Target, a phage tail assembly chaperone-like domain-containing protein from a Rhodobiaceae bacterium (possibly a single domain of it): MSKTIVNLTNPGKDPVDGDEIEERQGSLTINYTYLKSSETEDDKARFWRDMELKNTDPMASIPDWPNRDKYLAYRTKLRDWPSTSDFPDTKPTL

Starting antibody Fv, with residues numbered sequentially along each chain: VH: QVQLVQSGAEVRKPGASVKVSCKASGDDFDFYSYSWVRQAPGQGLEWMGSINLFSGFTAYAQKFQGRVTITADESTSTAYMELSSLRSEDTAIYYCARIFFGGFGFDSWGKGTLVTVSS VL: DIQMTQSPSTLSASIGDRVTITCRASEGIHNFLAWYQQKPGKAPKLLIYKASNLQSGAPSRFSGSGSGTDFTLTISSLQPDDFATYYCQQSFGPTRTFGGGTKLEIK

A model of the two together, with the target as the first chain:
Amino acid sequence: MSKTIVNLTNPGKDPVDGDEIEERQGSLTINYTYLKSSETEDDKARFWRDMELKNTDPMASIPDWPNRDKYLAYRTKLRDWPSTSDFPDTKPTL
Amino acid sequence: QVQLVQSGAEVRKPGASVKVSCKASGDDFDFYSYSWVRQAPGQGLEWMGSINLFSGFTAYAQKFQGRVTITADESTSTAYMELSSLRSEDTAIYYCARIFFGGFGFDSWGKGTLVTVSS
Amino acid sequence: DIQMTQSPSTLSASIGDRVTITCRASEGIHNFLAWYQQKPGKAPKLLIYKASNLQSGAPSRFSGSGSGTDFTLTISSLQPDDFATYYCQQSFGPTRTFGGGTKLEIK
């Protein structure tokens, strides 16, 4: 799934540091200030990881969530992923 | 507005299998969880299982564990449900429904696929 | 799997009435409950998510309340368009369960 980048500061132009960017991947929309160092496959993988941590916050914060131990282990894999040889190519799984 | 287009009606004999498809429009197929929900004539809604394309996780209702397989093909933006060892009780409308990953309710539904199981 | 019990199974009411439909979970599900409306021959439509949040586009006369095991859908002033079957659905954990449904008939 490809992402779409909209430069809000300089419409229609490639981003430069400091530009405000709206990034869309499907229905997901994120706004941020552009930094040149954030364009890599590593950054895409960190974006995915950060969203998955956010999506699993209820499982971690609610003590009686079914199979909570699996989600806690998964979240540890997510947090550790950038320091492993699997990063950014192979996503952790539950 | 997303559209979920389901495959056409199916007729099967008991003991056979059926595979129903659900094609999503747009470029965001991977950001959804796709569920299959069936409704027998005059009956209520019954959740069968789901595939979360953002995480890769699948889940199945206990009643259908071992008979249902839910898969997806990203290249065609299509989710699938296969139900095996069909019985007459499996005659129903089969809906696909989706929810944005991390969401809280099925906000988009297909129109349903009638599957009839008759001897 | 968590069982969901809806009541009543059928409800008759007049236009303008305040209507309540209840749903009970077999174990605590916090606020992970949704309500759906279904008209004959159509797919269900999401009305309420996370127990009390009105879905975009749903009429403001619909409201949801409850947490834990007991939940209520309320229609503050019944309209002709509200003739339908209503389902609750839990989303606590990896599986989902629908309630048995409540058919709302307008007198």

The structures and effects described here come from computational prediction, and real binding may differ.

At the start, heavy-chain Phe54 and Phe101 lay against a helical stretch of the target bearing Trp48, Met51, Glu52 and Asn55. Heavy-chain Phe31 and Phe100 met the target's strand residues Gln25 and Leu28, while heavy-chain Asp27 and Phe57 reached its ends, Met1 and Leu94. Light-chain His30, Phe32 and Phe92 covered a target loop containing Ile62, Asp64, Trp65 and Pro66.

In round 1, heavy-chain F31A, N52F and G56D together were predicted to reduce binding. Phe31 had rested against the target's Gln25, whereas Asn52 and Gly56 had no consistent partners. The variant could not be placed reliably on the target. Removing a ring, adding one elsewhere or replacing a flexible glycine could each have been responsible.

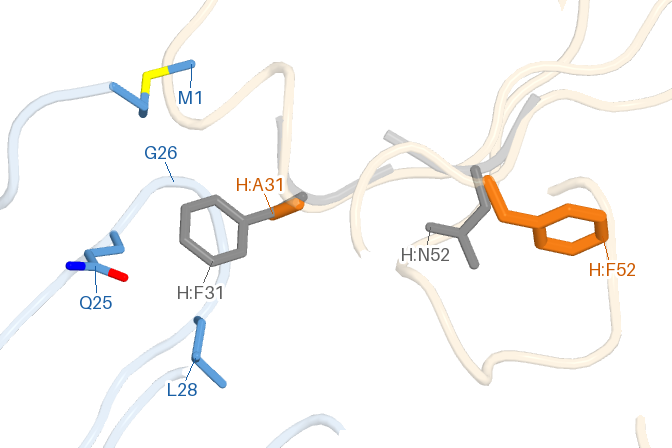
Heavy-chain F31A and N52F, laid onto the earlier pose near target Met1, Gln25, Gly26 and Leu28, with old side chains gray, new ones orange and target residues blue. In every panel, a dashed line is a polar contact in that particular model; the discussion ignores those that don't recur across predictions.

Round 2 combined heavy-chain F54I, F101I and G102T, and the predicted complex was looser than with the best design so far. Phe54 had lain against the target's Trp48, Met51 and Glu52, with a backbone hydrogen bond to Trp48. Phe101 had met Met51 and Asn55, and Gly102 had grazed Asn55. No dependable pose emerged. Isoleucine and threonine branch close to the backbone and may have fitted this helix poorly, but no single edit could be blamed.

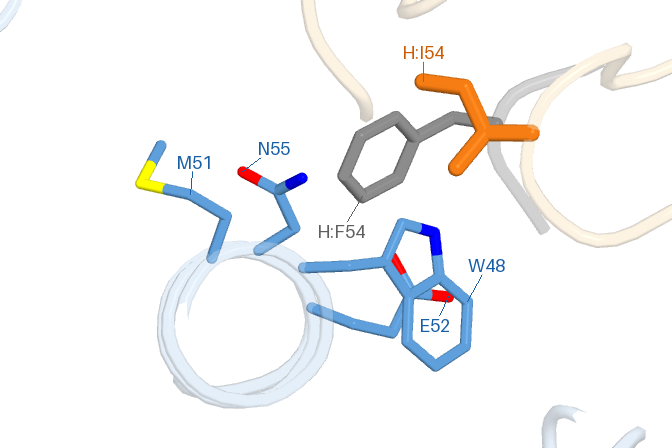
Heavy-chain F54I, laid onto the earlier pose beside target Trp48, Met51, Glu52 and Asn55.

In round 3, heavy-chain F57L was predicted to be binding-neutral. The antibody settled somewhat differently, but leucine met the target's Leu94 as phenylalanine had. This greasy contact apparently did not need an aromatic ring.

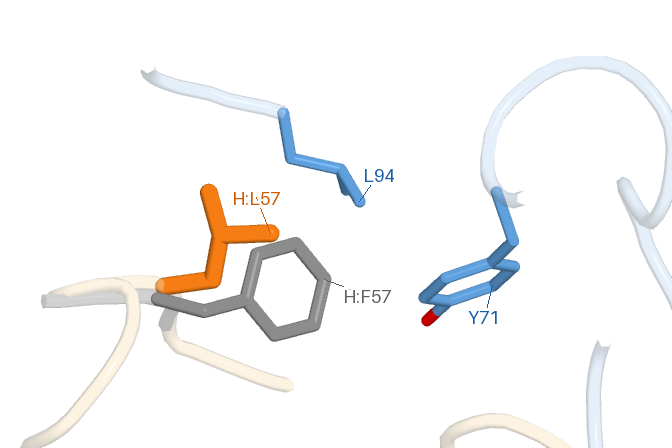
Heavy-chain F57L with target Tyr71 and Leu94.

Round 4 gave the binder heavy-chain F57Y, making it a comparable predicted hit to the best design so far. The pose moved again, and tyrosine kept the contact with the target's Leu94 without finding a hydrogen-bond partner for its hydroxyl. The position seemed tolerant, and Phe57 stayed.

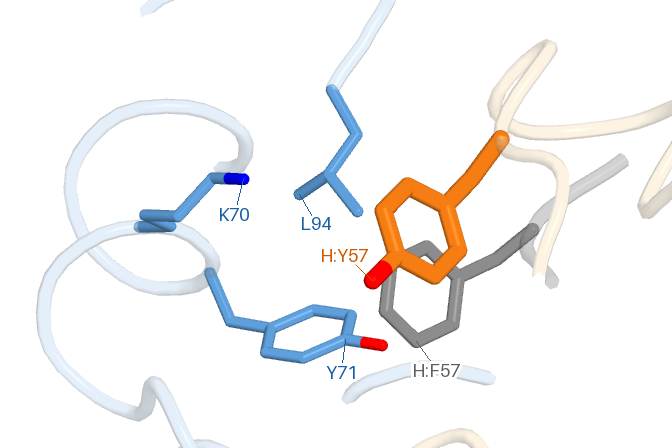
Heavy-chain F57Y with target Lys70, Tyr71 and Leu94.

With light-chain G93F in round 5, the complex was expected to be less stable. Gly93, in CDR-L3, had only brushed the target's Trp65 and Pro66, and with phenylalanine there the antibody's placement became uncertain. A glycine beside the target can look like room to fill, but the loop may depend on its small size or its unusual backbone freedom.

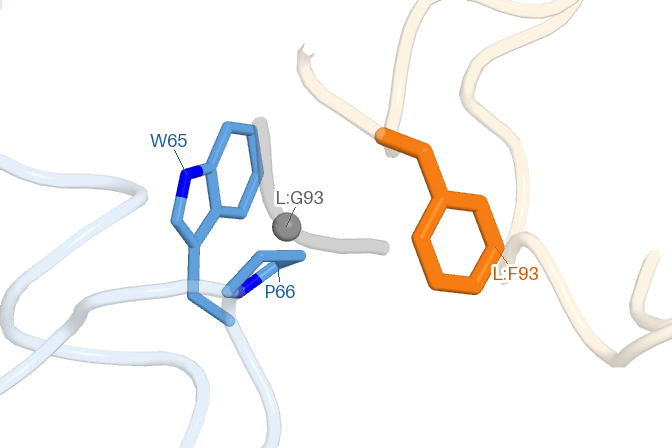
Light-chain G93F with target Trp65 and Pro66.

In round 6, heavy-chain F100W left predicted binding about the same. Phe100, in CDR-H3, had leaned on the target's Leu28, whereas tryptophan held no lasting contact in a rearranged pose. That particular contact may have contributed little, or the rearrangement may have compensated for it.

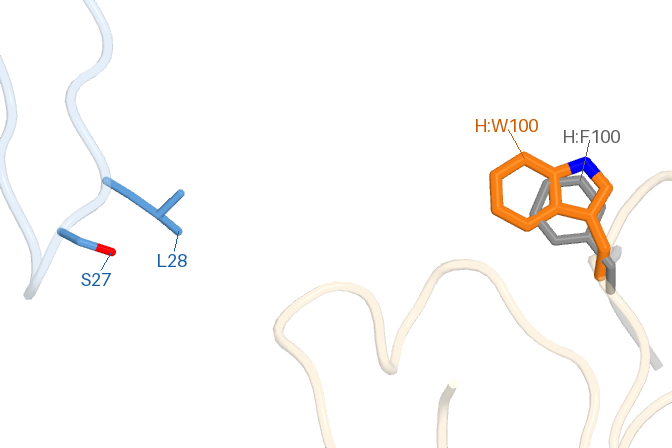
Heavy-chain F100W with target Ser27 and Leu28.

Round 7 tried light-chain G93A, and the modelled complex was likely looser than with the best design so far. Glycine's glancing contact with the target's Trp65 and Pro66 again gave way to an unreliable pose. Since even a methyl group was unfavorable, the bulk of phenylalanine was probably not the whole explanation in round 5.

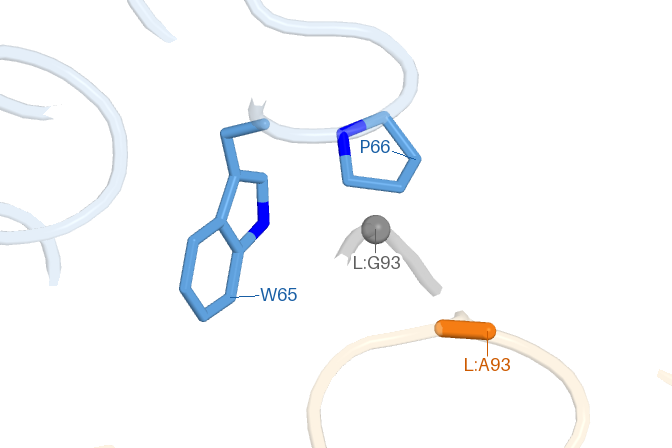
Light-chain G93A with target Trp65 and Pro66.

In round 8, heavy-chain F54W came out binding-neutral in the prediction. Tryptophan preserved the CDR-H2 contacts with the target's Trp48, Met51 and Glu52, including the backbone hydrogen bond to Trp48. The helix accommodated a larger ring, but the extra surface brought no evident benefit.

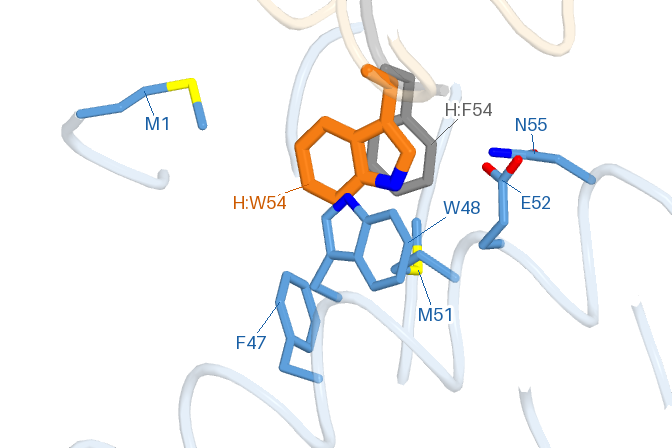
Heavy-chain F54W with target Met1, Phe47, Trp48, Met51, Glu52 and Asn55.

The round 9 binder, with heavy-chain F101L, was predicted to be a similar hit to the best design so far. Phenylalanine had contacted Met51 and Asn55 on the target's helix, while leucine met Gln25 on the strand instead. One contact may have offset the loss of the others, and Phe101 was retained.

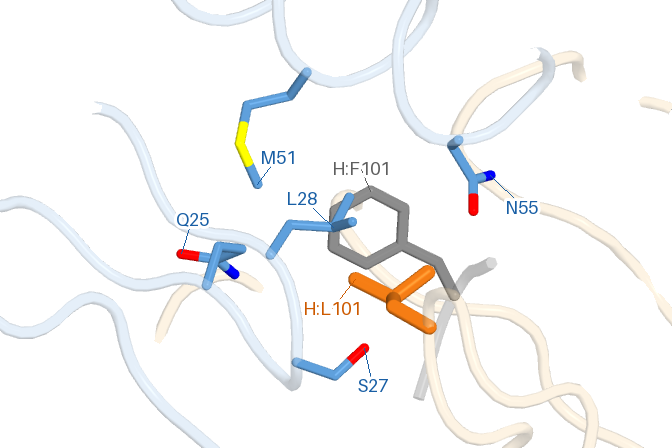
Heavy-chain F101L with target Gln25, Ser27, Leu28, Met51 and Asn55.

With light-chain F32Y in round 10, the complex was expected to be as stable as before. Although the antibody repositioned, the CDR-L1 ring still lay against the target's Ile62 and Trp65. The ring probably did the work on this hydrophobic patch, with the hydroxyl adding little. The starting sequence remained the best design so far.

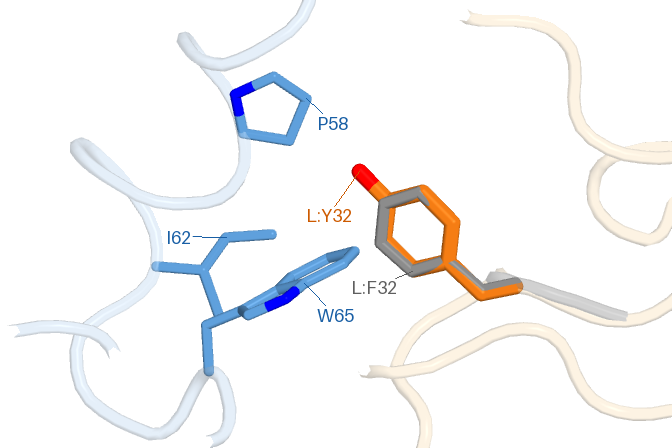
Light-chain F32Y with target Pro58, Ile62 and Trp65, the old binder laid onto the new pose.

In round 11, light-chain P94D was predicted to boost binding. Proline had made only marginal contact with the target's Pro66 and Asn67. In an adjusted pose, aspartate formed a salt bridge with Lys70, hydrogen-bonded to Asn67 and Tyr71, and nestled against Tyr71. A carboxylate suits this cluster of hydrogen-bond donors and positive charge, which a proline side chain cannot engage in those ways. The edit was carried forward.

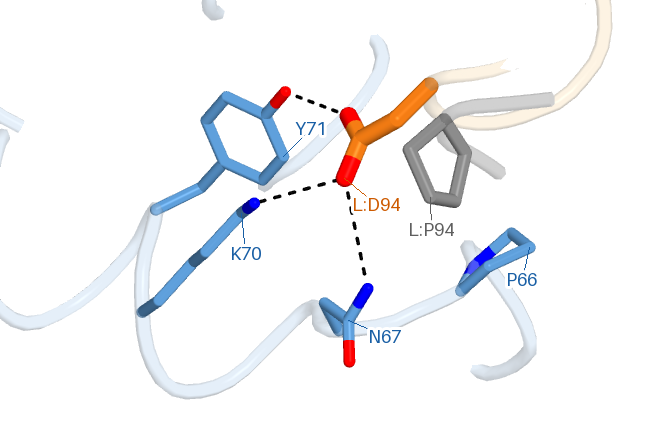
Light-chain P94D with target Pro66, Asn67, Lys70 and Tyr71.

Round 12 added heavy-chain F54M, and the predicted complex was tighter than with the best design so far. Phenylalanine had touched the target's Trp48, Met51 and Glu52, and methionine kept Trp48 and Glu52. Next door, heavy-chain Ser55 gained a backbone-to-backbone hydrogen bond with the target's Leu94. A flexible, unbranched side chain may have let CDR-H2 settle in a way that the rigid rings did not. Met54 was kept, a reminder that an edit's benefit can appear at a neighboring residue.

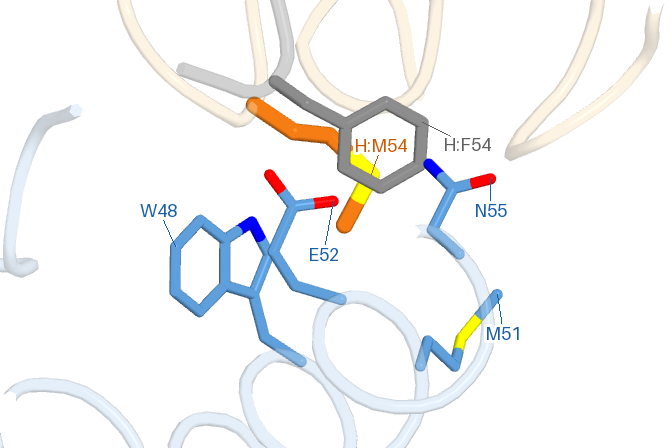
Heavy-chain F54M with target Trp48, Met51, Glu52 and Asn55.

In round 13, heavy-chain N52S was computed to be binding-neutral. Neither asparagine nor serine engaged the target consistently. Elsewhere in the heavy chain, Asp30 gained a backbone hydrogen bond to the target's Trp48 and Met54 regained Met51, while Phe57 lost touch with Lys70. These indirect changes seemed to balance, and the edit was not adopted in this round.

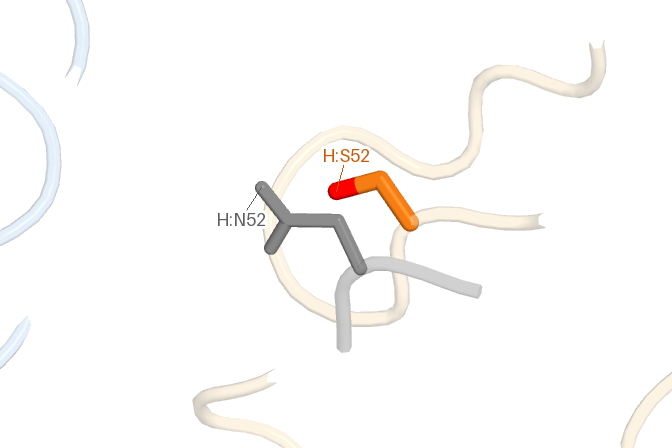
Heavy-chain N52S, with no target residue close enough to be drawn.

Round 14's binder, with heavy-chain Y32F, was a comparable predicted hit to the best design so far. Tyr32, in CDR-H1, had rested against the target's Gln25 and hydrogen-bonded to it. Phenylalanine, lacking the hydroxyl, merely skimmed Ser27, while heavy-chain Asp27 picked up a hydrogen bond to the target's Ser2. The Gln25 interaction thus appeared replaceable, though with nothing gained Tyr32 stayed.

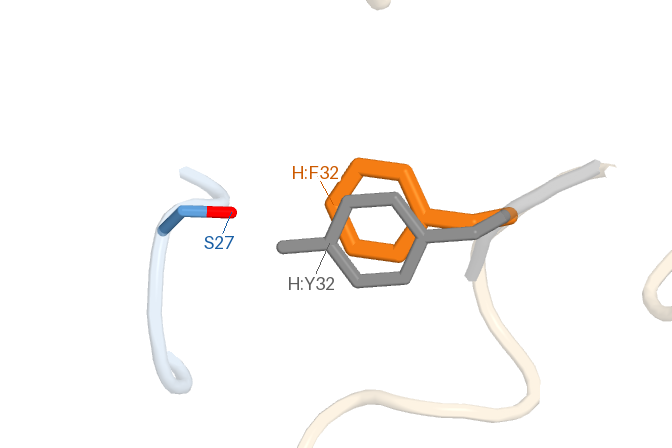
Heavy-chain Y32F with target Ser27, the old binder laid onto the new pose.

With light-chain G93Y in round 15, the complex was expected to be less stable. Where glycine had skirted the target's Trp65 and Pro66, tyrosine pressed against Pro66. However, the target's Lys70 lost both its salt bridge with light-chain Asp94 and its contact with heavy-chain Phe57. Taken with the alanine and phenylalanine variants, this suggested that a side chain at position 93 disturbs how CDR-L3 sits, even when it makes a contact of its own.

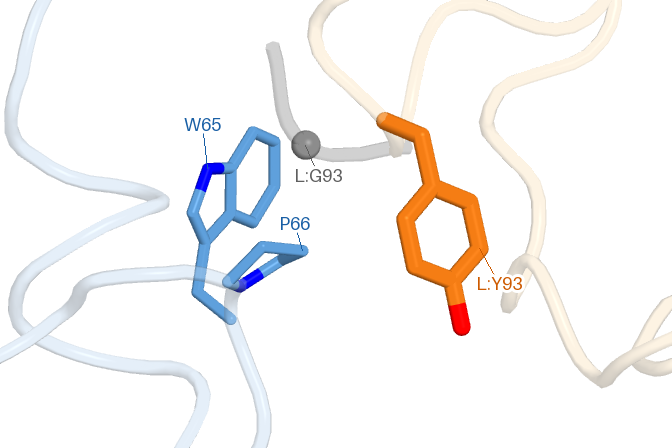
Light-chain G93Y with target Trp65 and Pro66.

In round 16, heavy-chain N52S, G102H and G103Y together were predicted to boost binding. His102 kept glycine's backbone hydrogen bond to the target's Asn55 and also reached Met59 and Trp65. Gly103 had had no regular partner, but Tyr103 lay against Leu28, Asn55 and Pro58 and hydrogen-bonded to the backbone of Lys54. Heavy-chain Phe101 gained contact with Lys54, while Phe104 gave up Pro58.

Ser52 stayed clear of the target, and the heavy-chain Asp30 and Met54 contacts from round 13 reappeared. Because N52S alone had been neutral, the gain plausibly came from the new CDR-H3 rings covering hydrophobic surface between the target's strand, helix and loop. Neither ring was tested alone, however, and serine may have helped in combination. All three edits were carried forward.

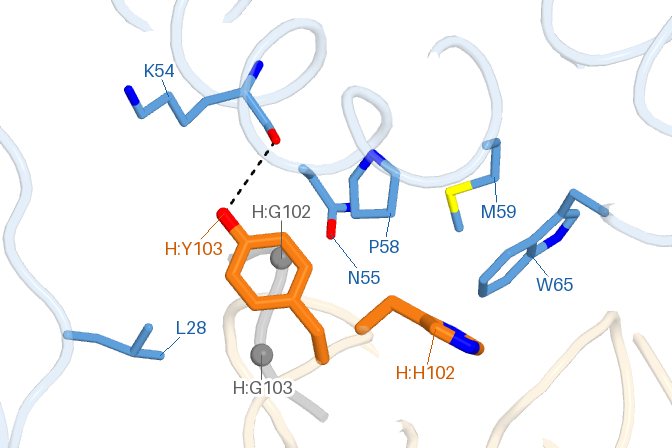
Heavy-chain G102H and G103Y with target Leu28, Lys54, Asn55, Pro58, Met59 and Trp65, the old binder laid onto the new pose.

Round 17 introduced heavy-chain D107F, and the modelled complex was likely looser than with the best design so far. Asp107, at the base of CDR-H3, had touched the target's Met1, while phenylalanine found no stable partner. So small a contact hardly explained the result, although aspartate at this position often helps support the loop's shape.

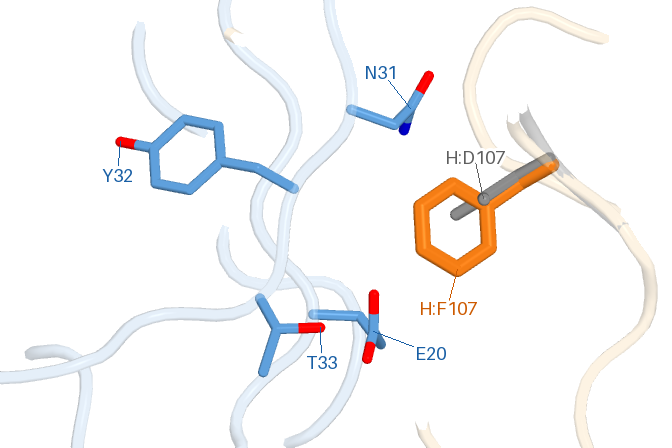
Heavy-chain D107F with target Glu20, Asn31, Tyr32 and Thr33, the old binder laid onto the new pose.

In round 18, light-chain F32D was a predicted loss for binding. Phenylalanine had by then spanned the target's Pro58, Ile62 and Trp65, and aspartate reached only Trp65. A short, charged side chain probably covered this nonpolar patch poorly, whereas tyrosine had preserved the ring and been tolerated. Unlike the aspartate at light-chain position 94, this one found no complementary charge.

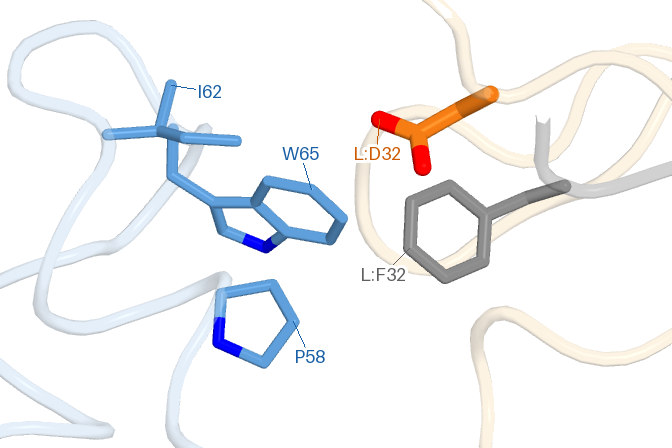
Light-chain F32D with target Pro58, Ile62 and Trp65.

The best design overall came from round 16 and carried heavy-chain N52S, F54M, G102H and G103Y with light-chain P94D. Its predicted binding was far better than that of the starting design, and its interface was modelled with confidence.

Final sequence: VH: QVQLVQSGAEVRKPGASVKVSCKASGDDFDFYSYSWVRQAPGQGLEWMGSISLMSGFTAYAQKFQGRVTITADESTSTAYMELSSLRSEDTAIYYCARIFFHYFGFDSWGKGTLVTVSS VL: DIQMTQSPSTLSASIGDRVTITCRASEGIHNFLAWYQQKPGKAPKLLIYKASNLQSGAPSRFSGSGSGTDFTLTISSLQPDDFATYYCQQSFGDTRTFGGGTKLEIK

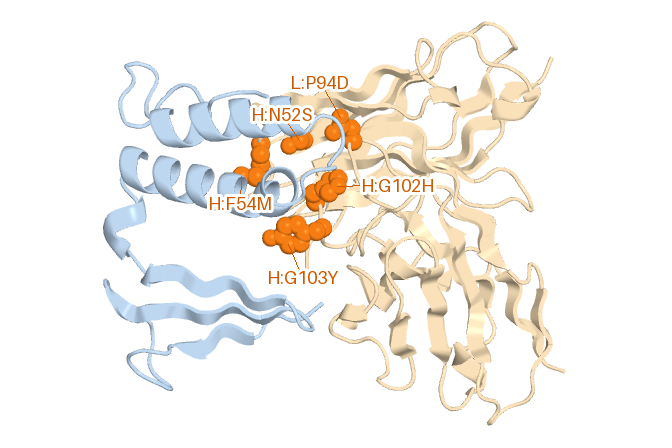
The whole final complex, with the target pale blue, the binder pale orange and side chains that differ from the start shown as orange spheres.

For this target, the predictions favored broad hydrophobic coverage supported by well-placed polar contacts. Along the target's helical face from Phe47 to Asn55, that meant heavy-chain Phe31, Phe101 and a flexible methionine at position 54. Heavy-chain Asp30 added a backbone hydrogen bond to Trp48 and a salt bridge to Lys91, while heavy-chain Ser55 and a tolerant hydrophobic position 57 held the target's Leu94. In CDR-H3, the favored pair was His102 and Tyr103, rings with polar groups that together spanned the target's Leu28, Asn55, Pro58, Met59 and Trp65.

On the light-chain side, the predictions favored an aromatic ring at position 32 against the target's Pro58, Ile62 and Trp65, and aspartate at position 94 facing Asn67, Lys70 and Tyr71. Light-chain His30 and Phe92 also covered the loop around the target's Asp64, though neither was varied. Larger rings at heavy-chain positions 54 and 100 offered no predicted advantage. The changes to avoid, by these predictions, were replacing light-chain Gly93, putting aspartate on the hydrophobic patch under light-chain Phe32, and exchanging heavy-chain Asp107 for phenylalanine.